# Mutating a minibinder against a Corynebacterium MarR-type protein

The target is an HTH marR-type domain-containing protein from Corynebacterium.

Target sequence: MQETKISLEGAPAASNDASEAPVILRSLLLSMKSCFDMVADTGESHEITPDEWLILDALRKHDGMTMSQLRQNTLSAGSSLTRAVDRMVSRSLVFREVGQADRRQVFVHISDLGRSYHDAMNGDLLILEQAIRDQFSNEDIAPHTFQALLEGIASLKH

Starting binder sequence: SFEEYIEETEEDFLDYMAYRAEEEGKDPYKLSLEEFLDFMKDFYSDALEEEENGEEALEELEEYGEELYYEFYGQ

The two are predicted to dock like this:
Amino acid sequence: MQETKISLEGAPAASNDASEAPVILRSLLLSMKSCFDMVADTGESHEITPDEWLILDALRKHDGMTMSQLRQNTLSAGSSLTRAVDRMVSRSLVFREVGQADRRQVFVHISDLGRSYHDAMNGDLLILEQAIRDQFSNEDIAPHTFQALLEGIASLKH
Amino acid sequence: SFEEYIEETEEDFLDYMAYRAEEEGKDPYKLSLEEFLDFMKDFYSDALEEEENGEEALEELEEYGEELYYEFYGQ
């Protein structure tokens, strides 16, 4: 019987096991939630949700996308994406156009009004973008390096 | 596989269905199951013809379509 057992048993084995936990993944999930909430808060005055902003942003960069292409650039899939696009069509932010060669192929395009909404929201989002960039300066991390790491994570396969 | 193809193109079908329903004067959010499946069969008609067993492919499409219908309208 040894009092040193208490020291050894008091050793942070659970802390050591906890240090092997997936802490990077947890941090990314919580950061994503925080960023989503900040974008959603910004979008309230523009009547644009984060997913709608991502749709407009994707179309701003590449006008004329099928829904399969949009899915890869947004947070939604399936019926949720279709409903989001439908709401945006009813608001004249985007519009549909069928393919000339194949009537079953439908493209989504950004409208002039959609461009105006995207420009206005992006103006407000630049304030958030700068706050994020300031975090990198505090940590001596180049913003382009961080963006490349995030893109690498986003391209991981299950 | 045919089911994987349907899964990969699901959003394209839903967009087609919404466009065609509106073109026909129908509300895409108030379609009957029969109307929904008719649009689905039209969208996938070429893929169905390419299947070795068309009867099995049609059954798979209708089963998937019914699940998608209730997901789309039941939410």
């Amino acid at each position: 019987m040894q009092e040193t057992k208490i020291s050894l048993e008091g050793a942070p084995a659970a802390s050591n096991d906890a240090s092997e936990a997936p802490v990077i993944l947890r941090s990314l999930l919580l950061s994503m939630k925080s960023c989503f909430d900040m974008v959603a808060d910004t979008g309230e005055s523009h009547e644009i949700t984060p997913d709608e902003w991502l749709i407009l942003d994707a179309l701003r960069k590449h006008d004329g996308m099928t829904m399969s292409q949009l899915r890869q650039n947004t947070l939604s899939a399936g019926s949720s994406l279709t409903r989001a696009v439908d709401r945006m069509v009813s608001r004249s932010l985007v519009f549909r156009e069928v393919g000339q060669a194949d009537r079953r192929q439908v493209f989504v395009h950004i409208s002039d009004l959609g461009r105006s909404y995207h420009d206005a929201m992006n103006g407000d989002l630049l304030i958030l973008e700068q706050a994020i960039r300031d975090q990198f300066s505090n940590e001596d991390i180049a913003p382009h390096t961080f963006q490349a790491l995030l893109e690498g994570i986003a391209s991981l396969k299950h | 596989s045919f089911e994987e193809y349907i899964e990969e193109t699901e959003e394209d079908f839903l967009d087609y269905m919404a466009y065609r329903a509106e073109e026909e004067g129908k509300d895409p959010y108030k379609l009957s199951l029969e109307e929904f499946l008719d649009f689905m069969k039209d969208f996938y008609s070429d893929a169905l013809e390419e299947e070795e067993n068309g009867e099995e492919a049609l059954e798979e499409l209708e089963e998937y379509g019914e699940e998608l219908y209730y997901e789309f309208y039941g939410q």

Every structure and binding outcome here is a computational prediction rather than a measurement.

## Step 1: Glu8 to Arg

Problem: The starting sequence is our working design, and it has no reliable placement on the target, so its contacts are unknown. What happens if binder Glu8, in helix 1, becomes Arg?

Solution: The two designs tie in silico. Reversing the charge leaves the placement uncertain, and Glu8 stays.

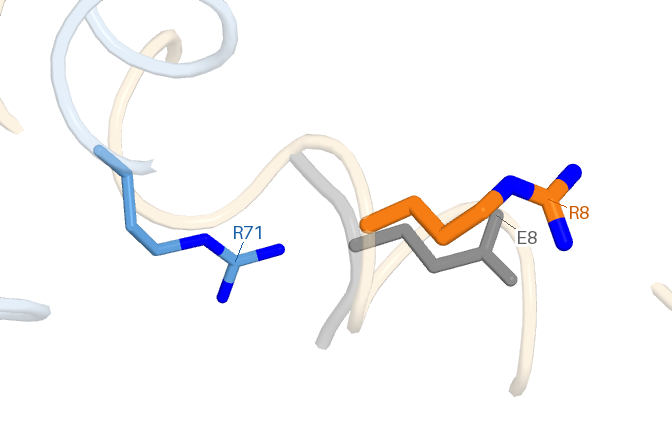
Glu8 to Arg near target Arg71, with the old side chain gray, the new one orange and target residues blue. Throughout, dashed lines are the polar contacts of just the one model drawn; a bond that most other predictions lack is treated as absent in the text.

## Step 2: Glu8 to Asn

Problem: What if the same binder glutamate becomes the shorter, neutral Asn?

Solution: Again the prediction hardly moves. No clear binding mode emerges, and the mutation is dropped.

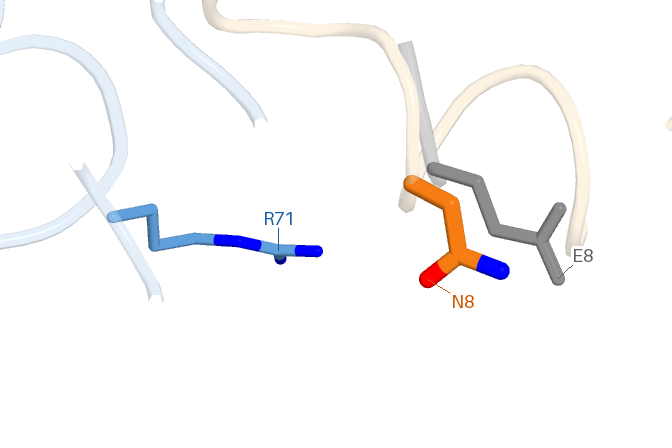
Glu8 to Asn, shown with target Arg71.

## Step 3: Glu11 to Met and Phe72 to Leu

Problem: Binder Glu11 in helix 1 and Phe72 in helix 3 have no established partners. How do Met and Leu fare in their places?

Solution: The pair underperforms in silico and is discarded. Without a dependable complex, neither mutation can be singled out.

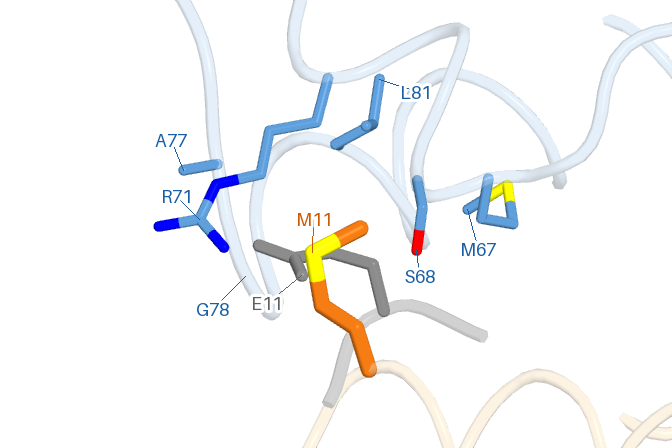
Glu11 to Met, with target residues including Met67, Arg71 and Gly78.

## Step 4: Glu71 to Phe

Problem: Binder Glu71, in helix 3, also has no known contacts. Does an aromatic Phe change anything?

Solution: Performance stays level. The binder's position remains unresolved, and Glu71 is retained.

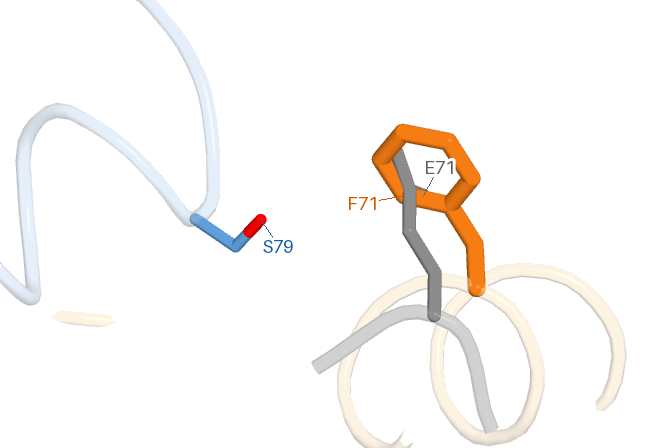
Glu71 to Phe, shown with target Ser79.

## Step 5: Glu11 to Tyr

Problem: Suppose binder Glu11, its partners still unknown, changes alone to Tyr. What follows?

Solution: Tyr underperforms in silico and is set aside. No trustworthy contacts explain why, though both losses involving Glu11 suggest that its carboxylate is useful.

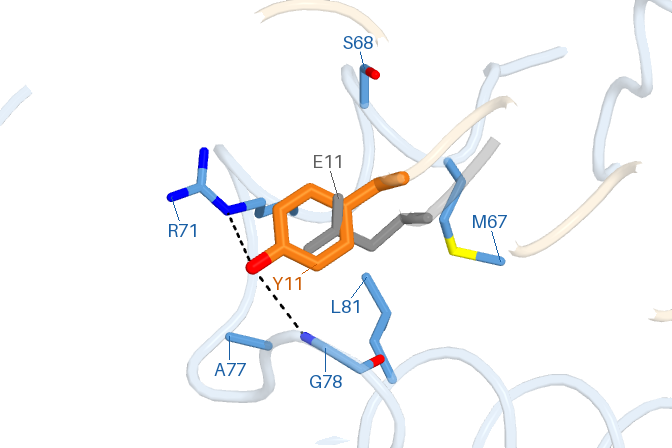
Glu11 to Tyr, with target residues including Met67, Arg71 and Gly78.

## Step 6: Asp46 to Pro and Gln75 to Thr

Problem: Binder Asp46 in helix 2 becomes Pro, and Gln75 at the chain's end becomes Thr. Neither has assigned contacts. What would you expect?

Solution: The result is a draw. Docking stays ambiguous, and neither mutation is kept.

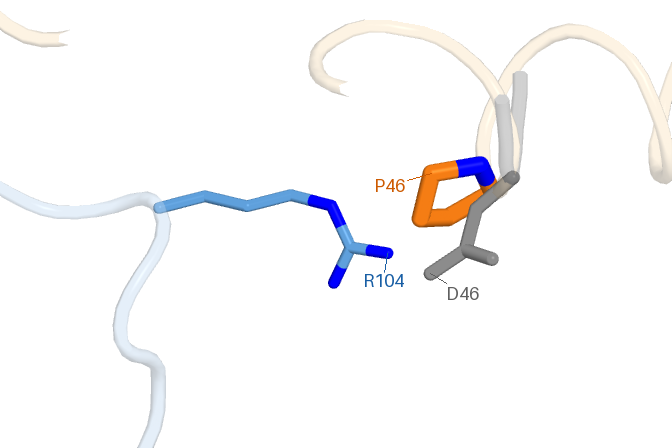
Asp46 to Pro, shown with target Arg104.

## Step 7: Ala18 to Ile

Problem: Binder Ala18, in helix 1, has a methyl side chain and no known partner. How does the larger, branched Ile compare?

Solution: It outperforms Ala by a wide margin in silico and joins the working design. The binder now has a credible placement, with Ile18 against target Asp86 and Arg96. Its extra carbons probably fill space beside those side chains, helping to seat the helix.

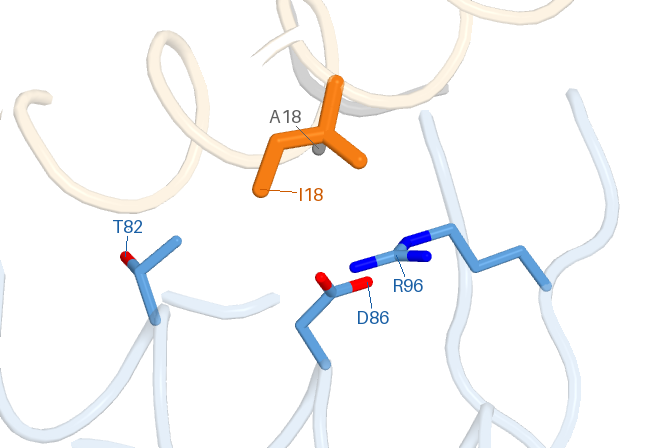
Ala18 to Ile, with target Thr82, Asp86 and Arg96.

## Step 8: Glu8 to Asn

Problem: In this complex, the backbone of binder Glu8 hydrogen-bonds to target Ser68 and Arg71. Does Asn make a difference now?

Solution: It matches the working design and is not adopted. The same bonds persist, presumably because Asn offers the same backbone atoms.

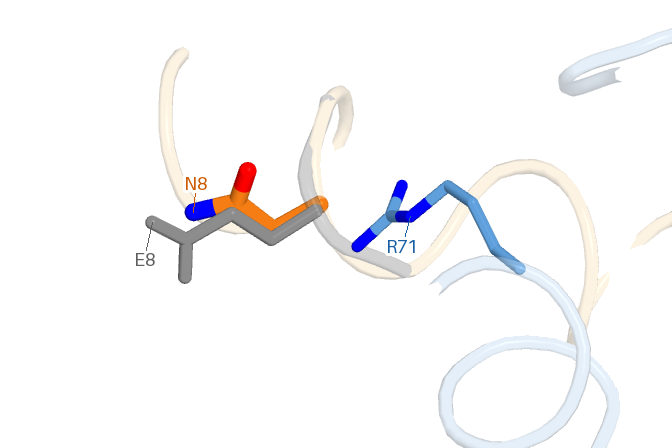
Glu8 to Asn, near target Arg71.

## Step 9: Glu7 to His and Glu11 to Lys

Problem: In binder helix 1, Glu7 only grazes target Arg71. Glu11 lies against target Met67, Arg71 and Gly78, forming a salt bridge with Arg71 and a hydrogen bond to the Gly78 backbone. What do His7 and Lys11 do?

Solution: Together they underperform severely in silico and are rejected. The binder loses its defined placement. Lys11 plausibly puts a positive charge where target Arg71 favors a negative one. That fits the earlier losses on removing this carboxylate, although His7 may contribute.

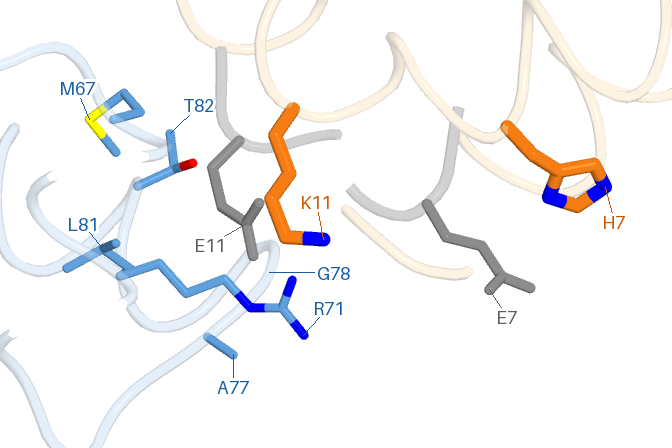
Glu11 to Lys and Glu7 to His, with target residues including Met67, Arg71 and Gly78.

## Step 10: Phe39 to Tyr and Glu50 to Arg

Problem: Binder Phe39 and Glu50, in helix 2, make no lasting contact with the target. What comes of changing them to Tyr and Arg?

Solution: In silico, the pair outperforms the working design, and both are carried forward. Neither new residue consistently touches the target, so contacts do not explain the gain. An effect on the very acidic binder's fold or net charge is possible, but the credit cannot be divided.

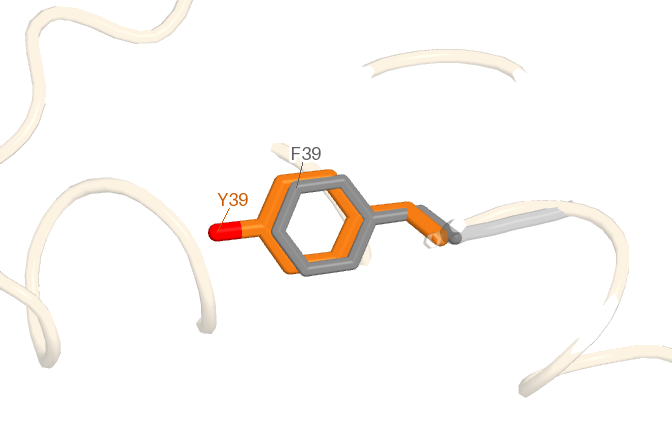
Phe39 to Tyr, with no target residue near enough to draw.

## Step 11: Lys30 to Glu

Problem: Binder Lys30 sits in a loop without a regular target partner. Does reversing its charge with Glu matter?

Solution: The outcome is essentially unchanged, so Lys30 remains. Glu30 also finds no partner, which likely accounts for the indifference.

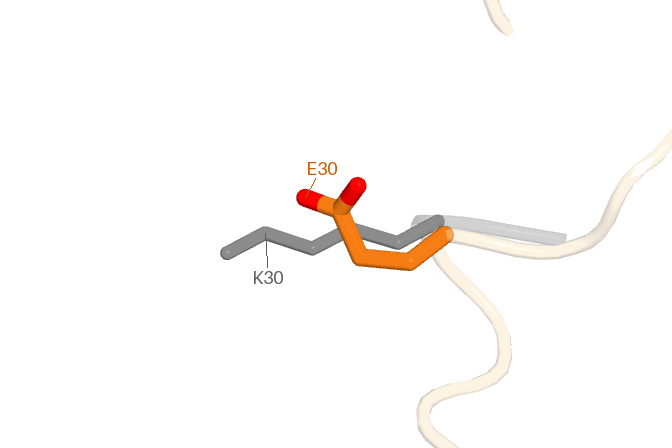
Lys30 to Glu, with no target residue within drawing range.

## Step 12: Asp46 to Asn

Problem: Binder Asp46 forms a salt bridge with target Arg104. How does Asn, similar in shape but uncharged, perform?

Solution: It comes out about even, and Asp46 stays. Asn46 only brushes target Arg104, suggesting that this bridge adds little to predicted binding.

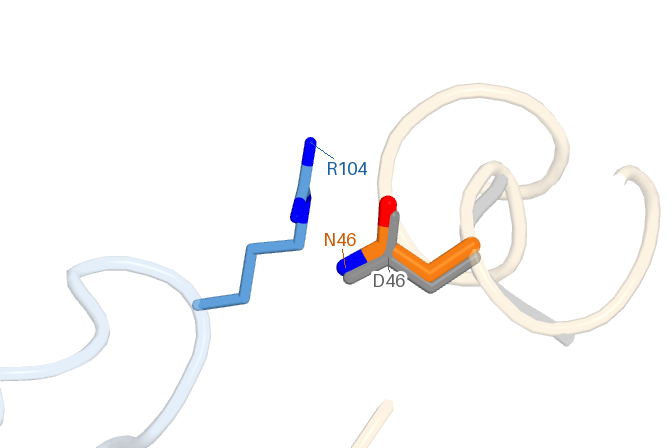
Asp46 to Asn, shown with target Arg104.

## Step 13: Asp15 to Met

Problem: Binder Asp15, in helix 1, rests against target Met67 and Arg96 and forms a salt bridge with the latter. What happens with a nonpolar Met here?

Solution: Met15 outperforms Asp in silico and enters the working design. It still touches target Met67 and Arg96 and also reaches Val85 and Val106, so its flexible chain probably suits this hydrophobic patch. Meanwhile, binder Glu22 gains a salt bridge with target Arg96, perhaps compensating for the lost one.

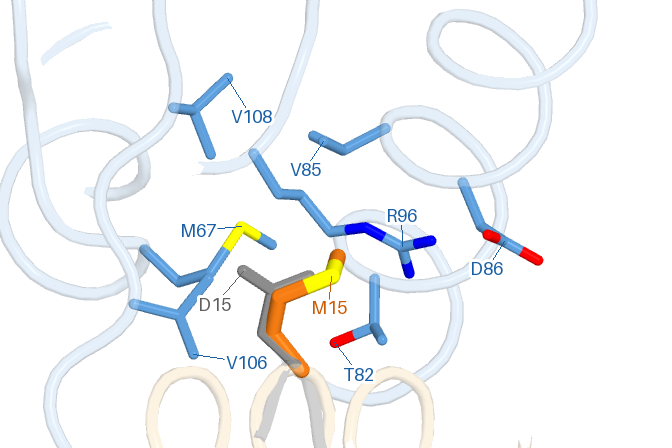
Asp15 to Met, with target residues including Met67, Val85, Arg96 and Val106.

## Step 14: Asp12 to Glu and Asp46 to Glu

Problem: Binder Asp12, in helix 1, sits against target Ser68 and hydrogen-bonds to its side chain and to the backbone of Met67 and Ser68. Binder Asp46 pairs with target Arg104. What if both acids lengthen to Glu?

Solution: The longer pair underperforms in silico, and both aspartates remain. Glu12 keeps those bonds, adds one to target Thr66 and leans on Met67. Glu46 loses the salt bridge, while the backbone of binder Phe43 gains a hydrogen bond to target Arg104. Longer chains may fit less comfortably despite the added contacts. Since Asn46 loses the bridge harmlessly, Glu12 is a suspect, but it is not tested alone.

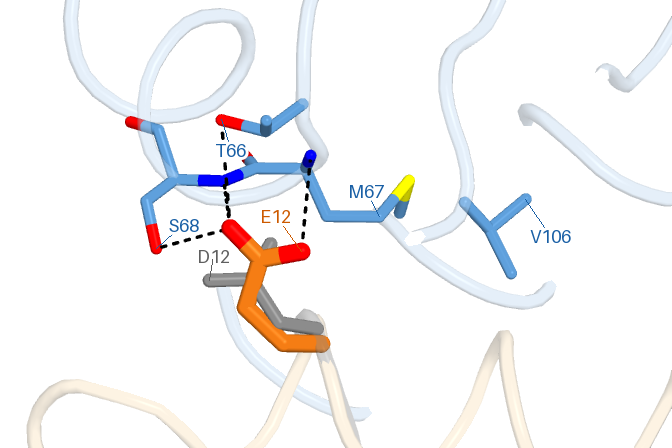
Asp12 to Glu, with target Thr66, Met67, Ser68 and Val106.

## Step 15: Glu8 to Asn

Problem: With Met15 in place, binder Glu8 bonds through its backbone to target Arg71. How does Asn fare in this setting?

Solution: Neither residue has the edge, and Glu8 stays. The bond survives, apparently independent of the side chain.

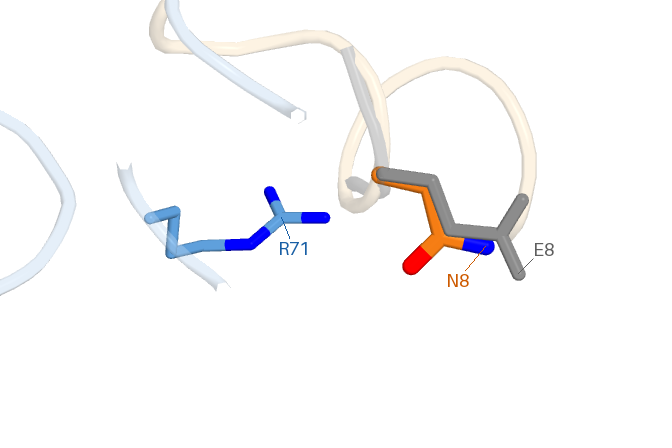
Glu8 to Asn, beside target Arg71.

## Step 16: Glu8 to Asn and Asp38 to Asn

Problem: Binder Glu8 has that backbone bond, while Asp38 in helix 2 has no persistent target contact. What if both become Asn?

Solution: The variant runs level with the working design and is not kept. Asn8 holds the bond to target Arg71 and Asn38 gains no partner, so these two charges seem dispensable.

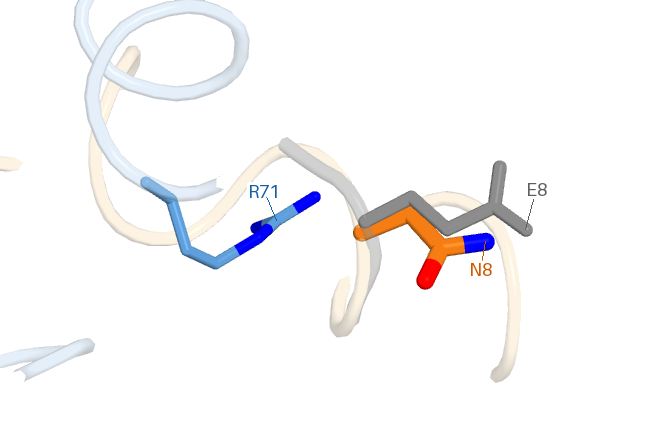
Glu8 to Asn, drawn with target Arg71.

## Step 17: Glu8 to Asn and Glu22 to Arg

Problem: Binder Glu22, in helix 1, pairs with target Arg96 but lies near the like-charged target Asp86. What if it becomes Arg while the backbone-bonded Glu8 becomes Asn?

Solution: The designs perform comparably, and neither mutation is adopted. Asn8 keeps its bond to target Arg71. Arg22 forms a salt bridge with target Asp86 but sits near Arg96, so attraction and repulsion probably just trade places.

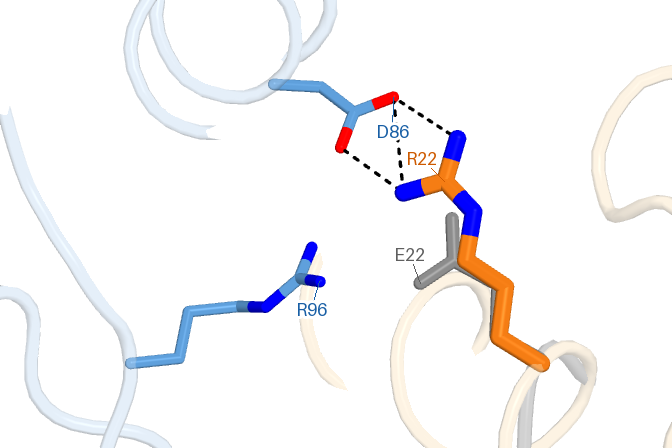
Glu22 to Arg, with target Asp86 and Arg96.

## The resulting design

The best design carries Asp15 to Met, Ala18 to Ile, Phe39 to Tyr and Glu50 to Arg. It far outperforms the start in silico, and its interface is predicted with confidence.

Final binder sequence: SFEEYIEETEEDFLMYMIYRAEEEGKDPYKLSLEEFLDYMKDFYSDALEREENGEEALEELEEYGEELYYEFYGQ

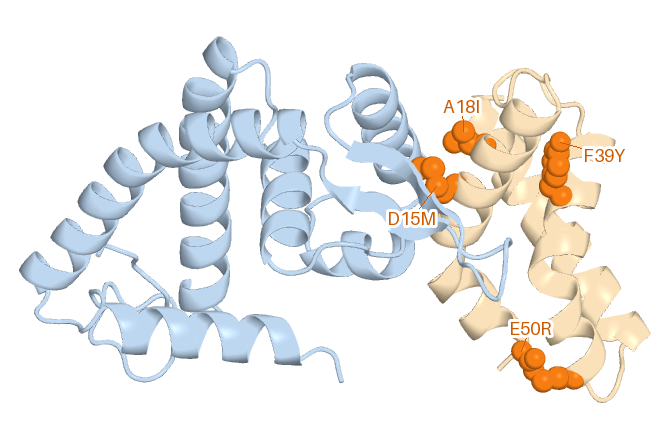
The final complex, with the target pale blue, the binder pale orange and the mutated side chains as orange spheres.

## What does this target want from a binder?

The predictions favor a helix 1 that combines acidic anchors with nonpolar bulk. Binder Glu11 engages target Arg71 and the Gly78 backbone, while Asp12 bonds to target Met67 and Ser68. Position 15 favors a flexible hydrophobic chain reaching target Met67, Val85 and Val106, and position 18 favors Ile over Ala beside target Asp86.

Around this core, binder Tyr16 and helix 2 meet target Arg104, binder Tyr29 meets target Arg83 and Asp86, and binder Phe72 covers target Ser79, Thr82 and Arg83, though no step isolates these aromatic residues. Binder Tyr39 and Arg50 are favored as a pair, for unclear reasons.

The predictions argue against replacing binder Glu11 or lengthening Asp12 and Asp46 together. They offer little reward for changing position 8, which bonds through its backbone, or for reversing the charge at position 22, between oppositely charged target residues.